The site on this SnoaL-like domain-containing protein from Rhodothermales posed a problem of mixed chemistry. Its strands displayed leucine, valine and aromatic side chains beside acidic and basic ones, so a binder had to cover a greasy surface while accommodating the neighbouring charges.

Target sequence: MPYRPDIETTLARFADAWNTDDPDRRWSLVHSCAAGEVTYLGPASPRPVEGQAALAAFLGLPDDEPSDEPPHVEIGPIDLLHDWVRAAWRRTAGEEARTGLLVARVDREHRLVEILHFVD

The starting design was a 63-residue minibinder with two helices: SLEGMTLEELFRAIAELFDRLIEMAERRRRNPTPENNEAFERALEEFEDAIREYIRQYREQSQ

A model of the two together, with the target as the first chain:
């Protein structure tokens, strides 16, 4: 059964993986927070991102619109129900801010299995 | 029906279905009758059906 503090930790690691400049740290974070067969569907990717390696590579891609200030992703608060989590998603870069929603399924080890990313 | 919906419509439906799922879960927690248990299970199934259809359409559109 999913447990809120473990799921919050998982999502914090996922946000950290978005935010780190270190590819080794990003891989370690993705490996710890996502299932081996994880799938990510989101607006910045025209195709589903499948697997931990692809997800780590995707999160490490440079922004389409580079900024002098590094982007920063925050995830939360969450609503947890059964195997599903819904989380607010925010990305800031300088004066720019984007908001959205993550809807994800987690497994019994509290790892992300399916991630649907919606951007406002 | 779900198959006739666009990805944008499915996204909005998923958000609404999650809100309904939270509501049905709270009703079941407060009053765990067979009727409320069944209502929660129906809400969960509807939500999961919408997710599956969204993923199906996303993959189809990506090809």
């Amino acid at each position: 059964m999913p447990y809120r503090p473990d799921i919050e930790t998982t999502l914090a690691r996922f946000a950290d993986a978005w935010n780190t400049d270190d590819p080794d740290r990003r891989w370690s974070l993705v490996h710890s927070c996502a299932a081996g067969e994880v799938t990510y569907l989101g607006p910045a990717s025209p195709r589903p991102v499948e697997g931990q390696a692809a997800l780590a590579a995707f999160l490490g891609l440079p922004d389409d619109e580079p900024s002098d200030e590094p982007p920063h992703v925050e995830i939360g608060p969450i609503d947890l129900l059964h195997d599903w989590v819904r989380a607010a998603w925010r990305r800031t870069a300088g004066e720019e801010a984007r908001t959205g929603l993550l809807v994800a399924r987690v497994d019994r080890e509290h790892r992300l299995v399916e991630i649907l990313h919606f951007v406002d | 029906s779900l198959e006739g919906m666009t990805l944008e419509e499915l996204f909005r439906a998923i958000a609404e279905l999650f809100d309904r799922l939270i509501e049905m879960a709270e009703r079941r927690r407060r009053n765990p009758t067979p009727e409320n248990n069944e209502a929660f299970e129906r809400a969960l199934e509807e939500f999961e059906d919408a997710i599956r259809e969204y993923i199906r359409q996303y993959r189809e559109q990506s090809q």

All structures and effects on binding described here came from prediction, and none from an experiment.

## Step 1: position 58

The change p.Tyr58Phe came out ahead of the starting design in the prediction. On the binder's second helix, Tyr58 had hydrogen-bonded to the backbone of target Gly42 and Ser45. Phenylalanine gave up those bonds but still lay against target Leu41, Arg47 and Pro48, and also packed against Gly42. The ring seemed to matter more than the hydroxyl, which is costly to strip of water. This became the working design.

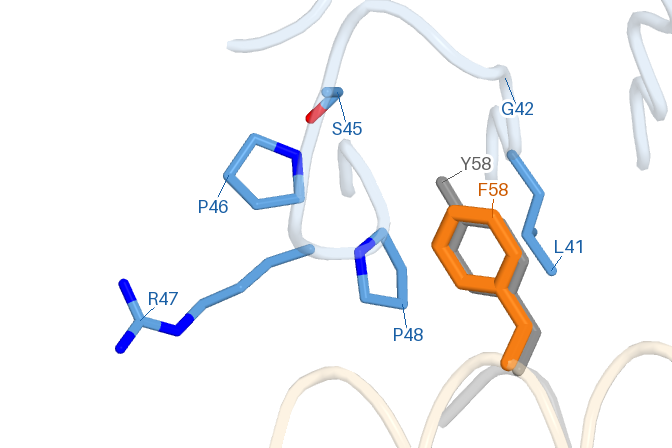
Binder p.Tyr58Phe near target Leu41, Gly42, Arg47 and Pro48, with the old side chain gray, the new one orange and target residues blue. Throughout, dashed lines are the polar contacts of just the one model drawn; the text goes by what most predictions agree on, which may be fewer bonds.

## Step 2: positions 47 and 54

The pair p.Phe47Tyr/p.Tyr54His fell far behind in the prediction, and no reliable binding arrangement emerged. Binder Phe47 had touched target Trp84 and Val103, while binder Tyr54 had covered target Leu41, Leu116 and Phe118. Both changes brought more polarity to hydrophobic surface, a plausible cause, though their shares could not be separated. Neither was kept.

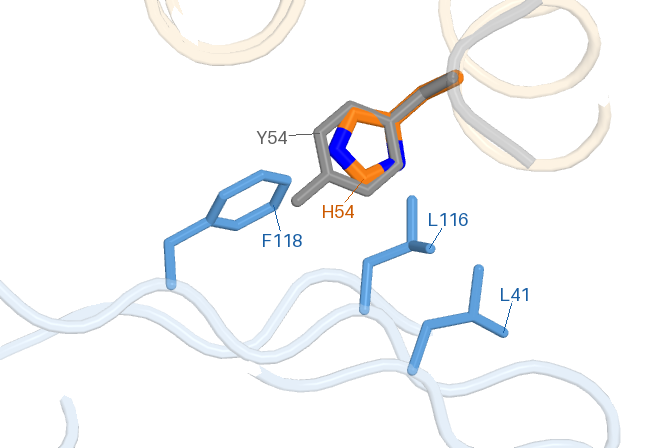
Binder p.Tyr54His beside target Leu41, Leu116 and Phe118.

## Step 3: positions 37 and 44

By the score, p.Asn37Ala/p.Leu44Tyr was superior, and both changes were carried forward. Binder Leu44 had only grazed target His82 and Trp84; tyrosine packed against both and Leu81, and hydrogen-bonded to Asp83. Binder position 37 made no lasting contact either way. The larger ring was the likelier contributor, although it was not tested alone and neighbouring contacts also rearranged.

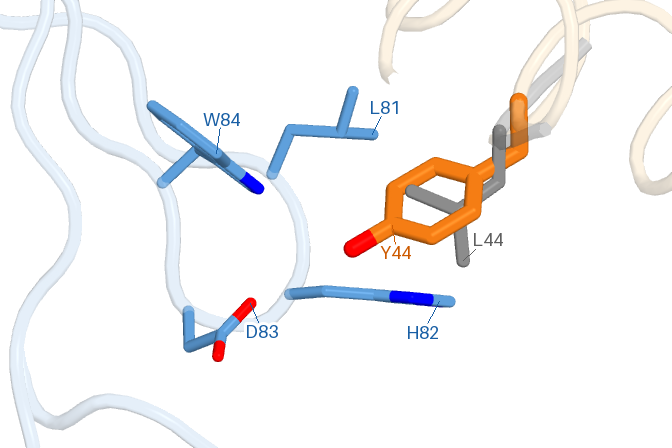
Binder p.Leu44Tyr with target Leu81, His82, Asp83 and Trp84.

## Step 4: positions 18 and 59

The predicted effect of p.Phe18Val/p.Arg59His was negative. On the first helix, binder Phe18 had spanned target Asp79, Leu81, Trp84, Val85 and Arg86, whereas valine reached only Arg86. Binder His59 still touched target Pro48 but lacked arginine's salt bridge to Glu50. Either loss could have explained the decline, and the working design stood.

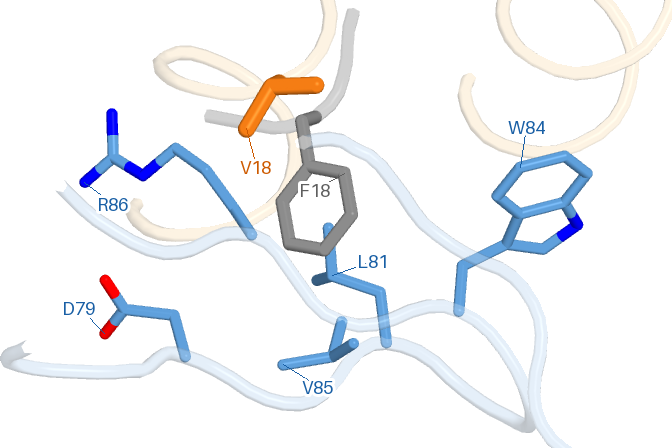
Binder p.Phe18Val against target Asp79, Leu81, Trp84, Val85 and Arg86.

## Step 5: positions 19 and 48

With p.Asp19Thr/p.Glu48Leu, the design moved ahead in the prediction. Binder Thr19 replaced a salt bridge to target Arg86 with a hydrogen bond. Binder Leu48 settled against target Trp84, which glutamate had by then only brushed. Leucine probably suited the indole better than a carboxylate did, but the credit belonged to the pair. Binder Phe11 also gained target Val103 and Leu116, while binder Tyr54 lost target Phe118. Both changes joined the working design.

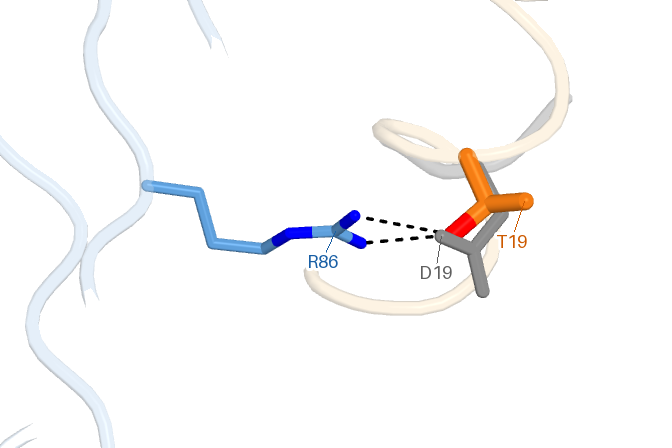
Binder p.Asp19Thr next to target Arg86.

## Step 6: positions 15 and 28

The prediction for p.Ala15Leu/p.Arg28Asn was about level with the working design. Binder Leu15 kept the backbone hydrogen bond to target Arg86 and added packing against Arg86 and Leu101, while binder Phe11 lost touch with that leucine. Binder position 28 had no persistent contact before or after. The pair was not adopted.

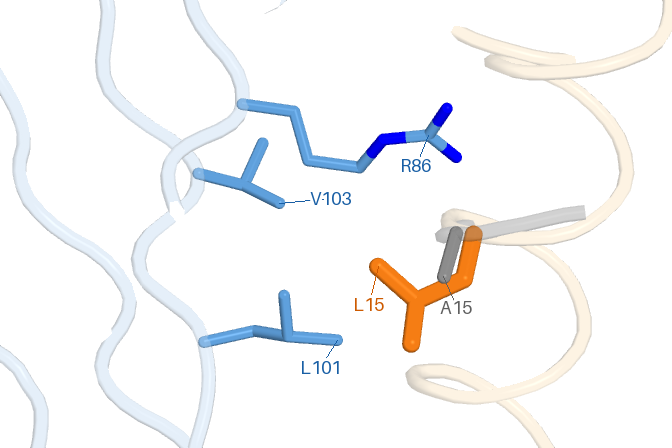
Binder p.Ala15Leu near target Arg86, Leu101 and Val103.

## Step 7: positions 14 and 44

The variant p.Ile14Phe/p.Tyr44Ser was greatly inferior by the score and could not be placed confidently on the target. Binder Ile14 had rested on target Val103, and binder Tyr44 on target Leu81 and Trp84. Phenylalanine may have crowded the first spot, and serine may have left the second uncovered. Both were discarded.

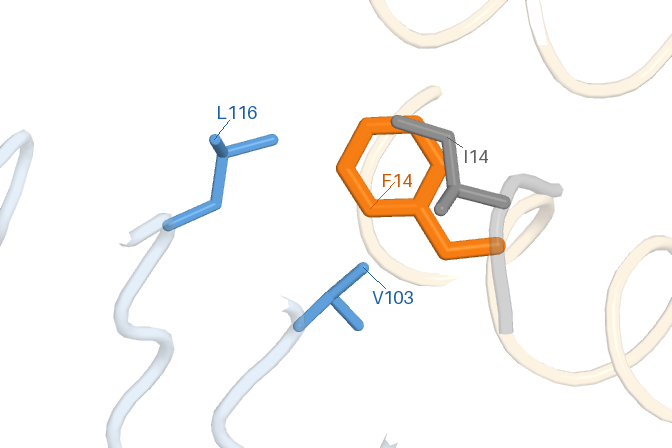
Binder p.Ile14Phe near target Val103 and Leu116, with the variant laid onto the earlier design's pose.

## Step 8: positions 1 and 22

The predicted effect of p.Ser1Gly/p.Ile22Leu was neutral. The binder's first residue had no steady partner in either form, and its Leu22 lay against target Asp79 as isoleucine had. The similar aliphatic side chains appeared interchangeable here, and the working design was retained.

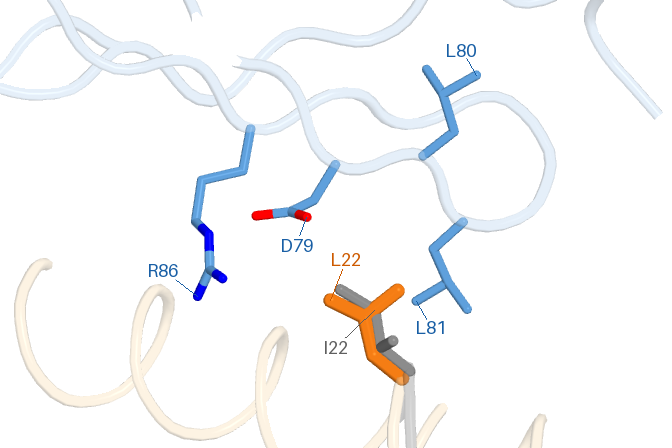
Binder p.Ile22Leu near target Asp79, Leu80, Leu81 and Arg86.

## Step 9: position 25

On its own, p.Ala25Gln left the score essentially unchanged. Binder Ala25 no longer had a steady contact, and glutamine merely skimmed target Leu80, Leu81 and His82. Such glancing contact apparently added little, so alanine stayed.

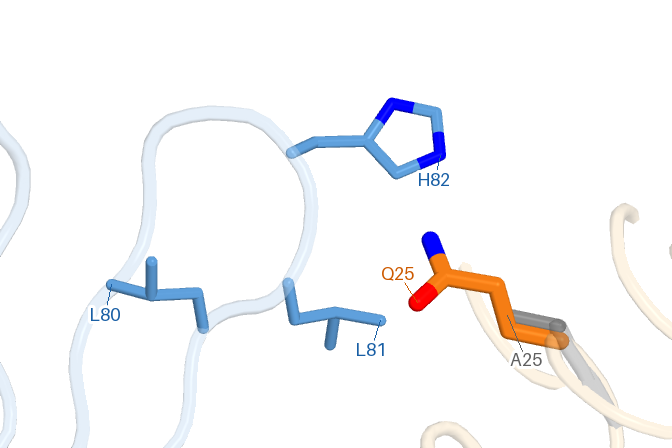
Binder p.Ala25Gln beside target Leu80, Leu81 and His82.

## Step 10: position 47

The change p.Phe47Asp had a strongly negative predicted effect, leaving no dependable model of the complex. Binder Phe47 had packed against target Trp84. Aspartate removed that ring and introduced a charge, which probably disfavoured the interface and may also have disturbed packing between the binder's helices. This isolated change showed the position's sensitivity, and it was dropped.

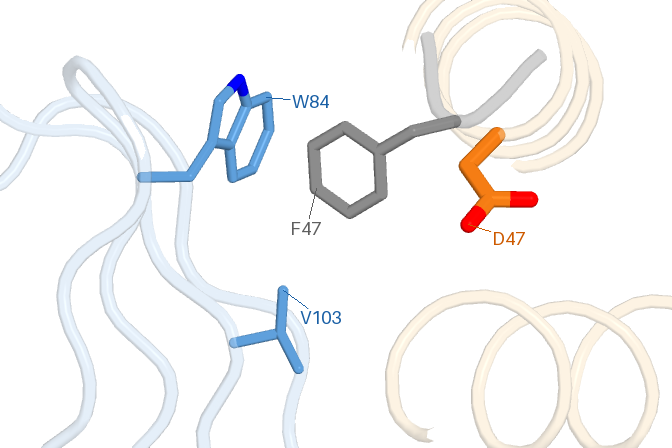
Binder p.Phe47Asp near target Trp84 and Val103.

## Step 11: positions 40 and 47

The combination p.Phe40Gln/p.Phe47Leu came out behind in the prediction and was set aside. Binder Gln40 scarcely reached target Leu81 and His82, where phenylalanine had packed, and binder Leu47 made no steady contact with target Trp84. Binder Phe18 and Tyr44 also lost target Leu81, suggesting that the aromatic residues supported one another.

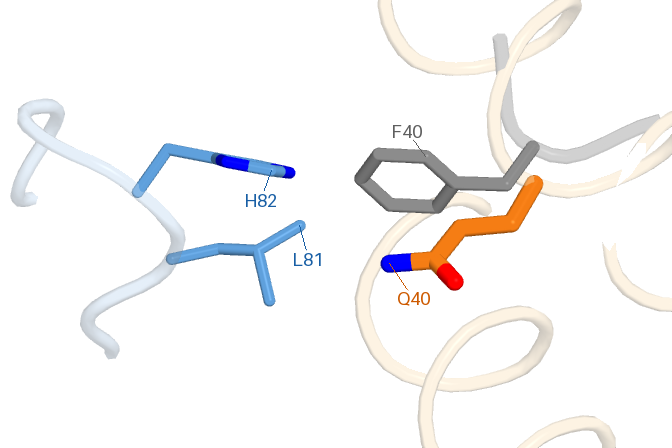
Binder p.Phe40Gln with target Leu81 and His82.

## Step 12: positions 59 and 62

By the score, p.Arg59Glu/p.Ser62Leu was inferior. Binder Glu59 still touched target Pro48, but the salt bridge to Glu50 was gone, and like charges may have repelled. Binder Leu62 added target Pro46 to serine's contact with Arg47. The lost ion pair, also missing in step 4, seemed the likelier cause. Neither change was retained.

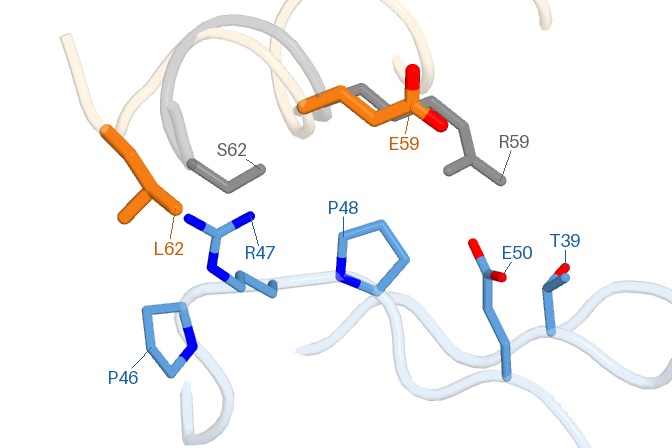
Binder p.Arg59Glu/p.Ser62Leu near target Pro46, Arg47, Pro48 and Glu50.

## Step 13: positions 18 and 58

The design carrying p.Phe18Asn/p.Phe58Asn landed far behind in the prediction, and its pose shifted. Binder Asn18 hydrogen-bonded to target Arg86 and touched Leu101, but abandoned the stretch from Asp79 to Val85. Binder Asn58 held only target Leu41, and binder Phe11 lost target Leu101, Val103 and Leu116. Small amides apparently could not replace the rings together, so both phenylalanines remained.

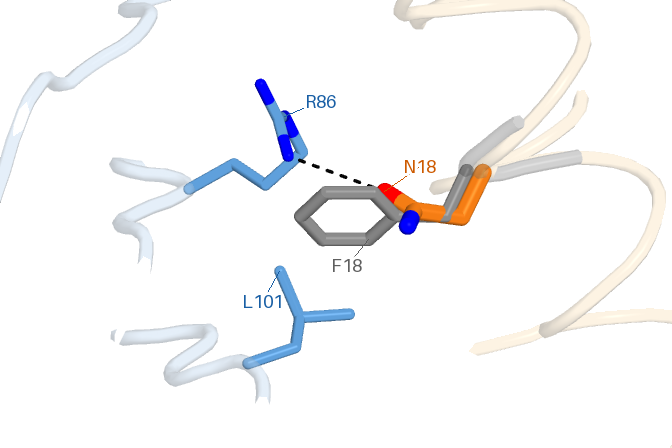
Binder p.Phe18Asn near target Arg86 and Leu101, with the old binder laid onto the new pose.

## Step 14: position 15

Tested alone, p.Ala15Leu made no appreciable difference to the prediction. The binder's backbone again hydrogen-bonded to target Arg86, and leucine added packing against Arg86 and Leu101. The contacts did not explain why this brought no benefit. Alanine was kept.

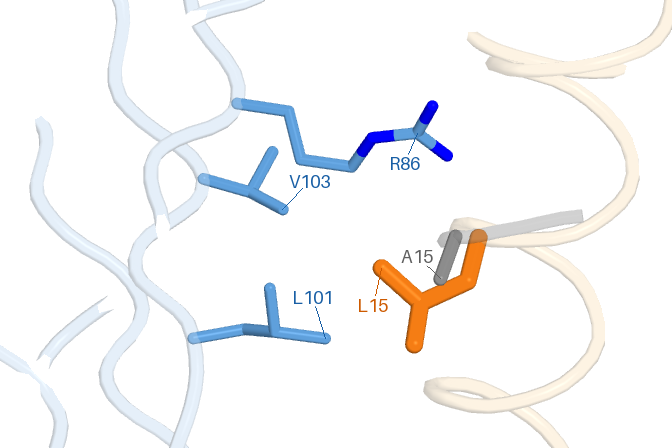
Binder p.Ala15Leu with target Arg86, Leu101 and Val103.

## Step 15: positions 11 and 15

For p.Phe11Leu/p.Ala15Tyr, the predicted effect was negative. Binder Phe11 had bridged target Leu101, Val103, Leu116 and Phe118; leucine retained only Phe118. Binder Tyr15 made the same contacts as the tolerated Leu15. That pointed toward the lost phenylalanine, although a cost from tyrosine's bulk could not be excluded. The working design stayed as it was.

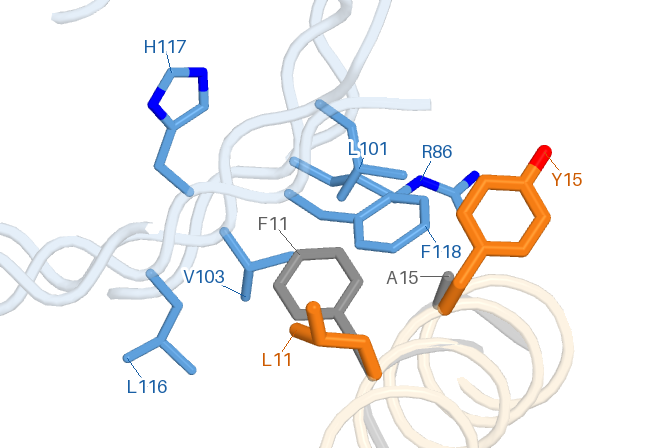
Binder p.Phe11Leu/p.Ala15Tyr near target Arg86, Leu101, Val103, Leu116 and Phe118.

## Step 16: positions 8 and 18

The pair p.Glu8Thr/p.Phe18Glu was far inferior by the score and was not kept. Binder Thr8 lost glutamate's contact with target Phe118. Binder Glu18 formed a salt bridge with target Arg86 and touched Leu101, but relinquished the ring's broad coverage. As in step 13, the pose moved and binder Phe11 lost much of its packing, suggesting that Phe18 held the first helix in place.

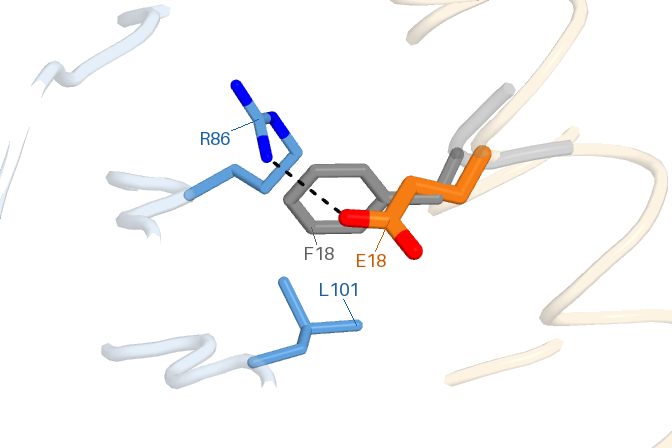
Binder p.Phe18Glu near target Arg86 and Leu101, with the old binder laid onto the new pose.

## The final design and what the target favoured

The best design was that of step 5, carrying p.Asp19Thr/p.Asn37Ala/p.Leu44Tyr/p.Glu48Leu/p.Tyr58Phe. It came out far ahead of the start in the prediction, with a confidently modelled interface.

Final sequence: SLEGMTLEELFRAIAELFTRLIEMAERRRRNPTPENAEAFERAYEEFLDAIREYIRQFREQSQ

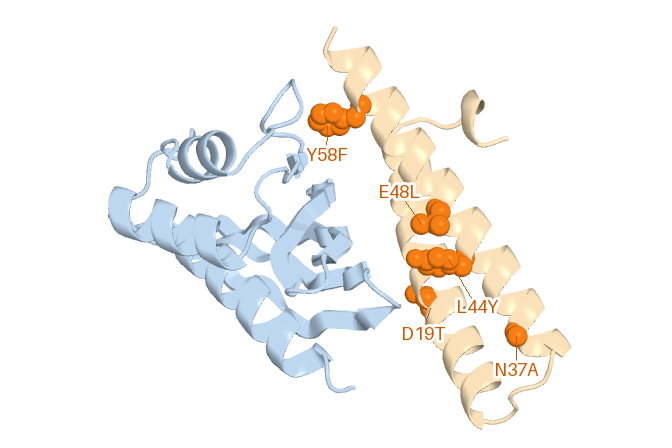
The whole final complex, with the target pale blue, the binder pale orange and side chains that differ from the start as orange spheres.

The predictions favoured broad hydrophobic cover. Binder Phe18, Phe40, Tyr44, Phe47 and Leu48 covered the region of target Leu81 and Trp84. Binder Phe11, Ile14 and Tyr54 served the patch formed by target Leu101, Val103, Leu116 and Phe118, and binder Phe58 was preferred to tyrosine beside target Leu41 and Pro48. Only positions 47 and 58 among these were tested alone, so the other assignments were less certain.

For the target's charges, the predictions favoured keeping binder Arg59 opposite Glu50, while neutral Thr19 sufficed beside Arg86. Extra bulk at binder position 15 or 25 brought no predicted gain. The main thing to avoid was trading interface rings for smaller or more polar side chains, even where the replacement offered a new hydrogen bond or salt bridge.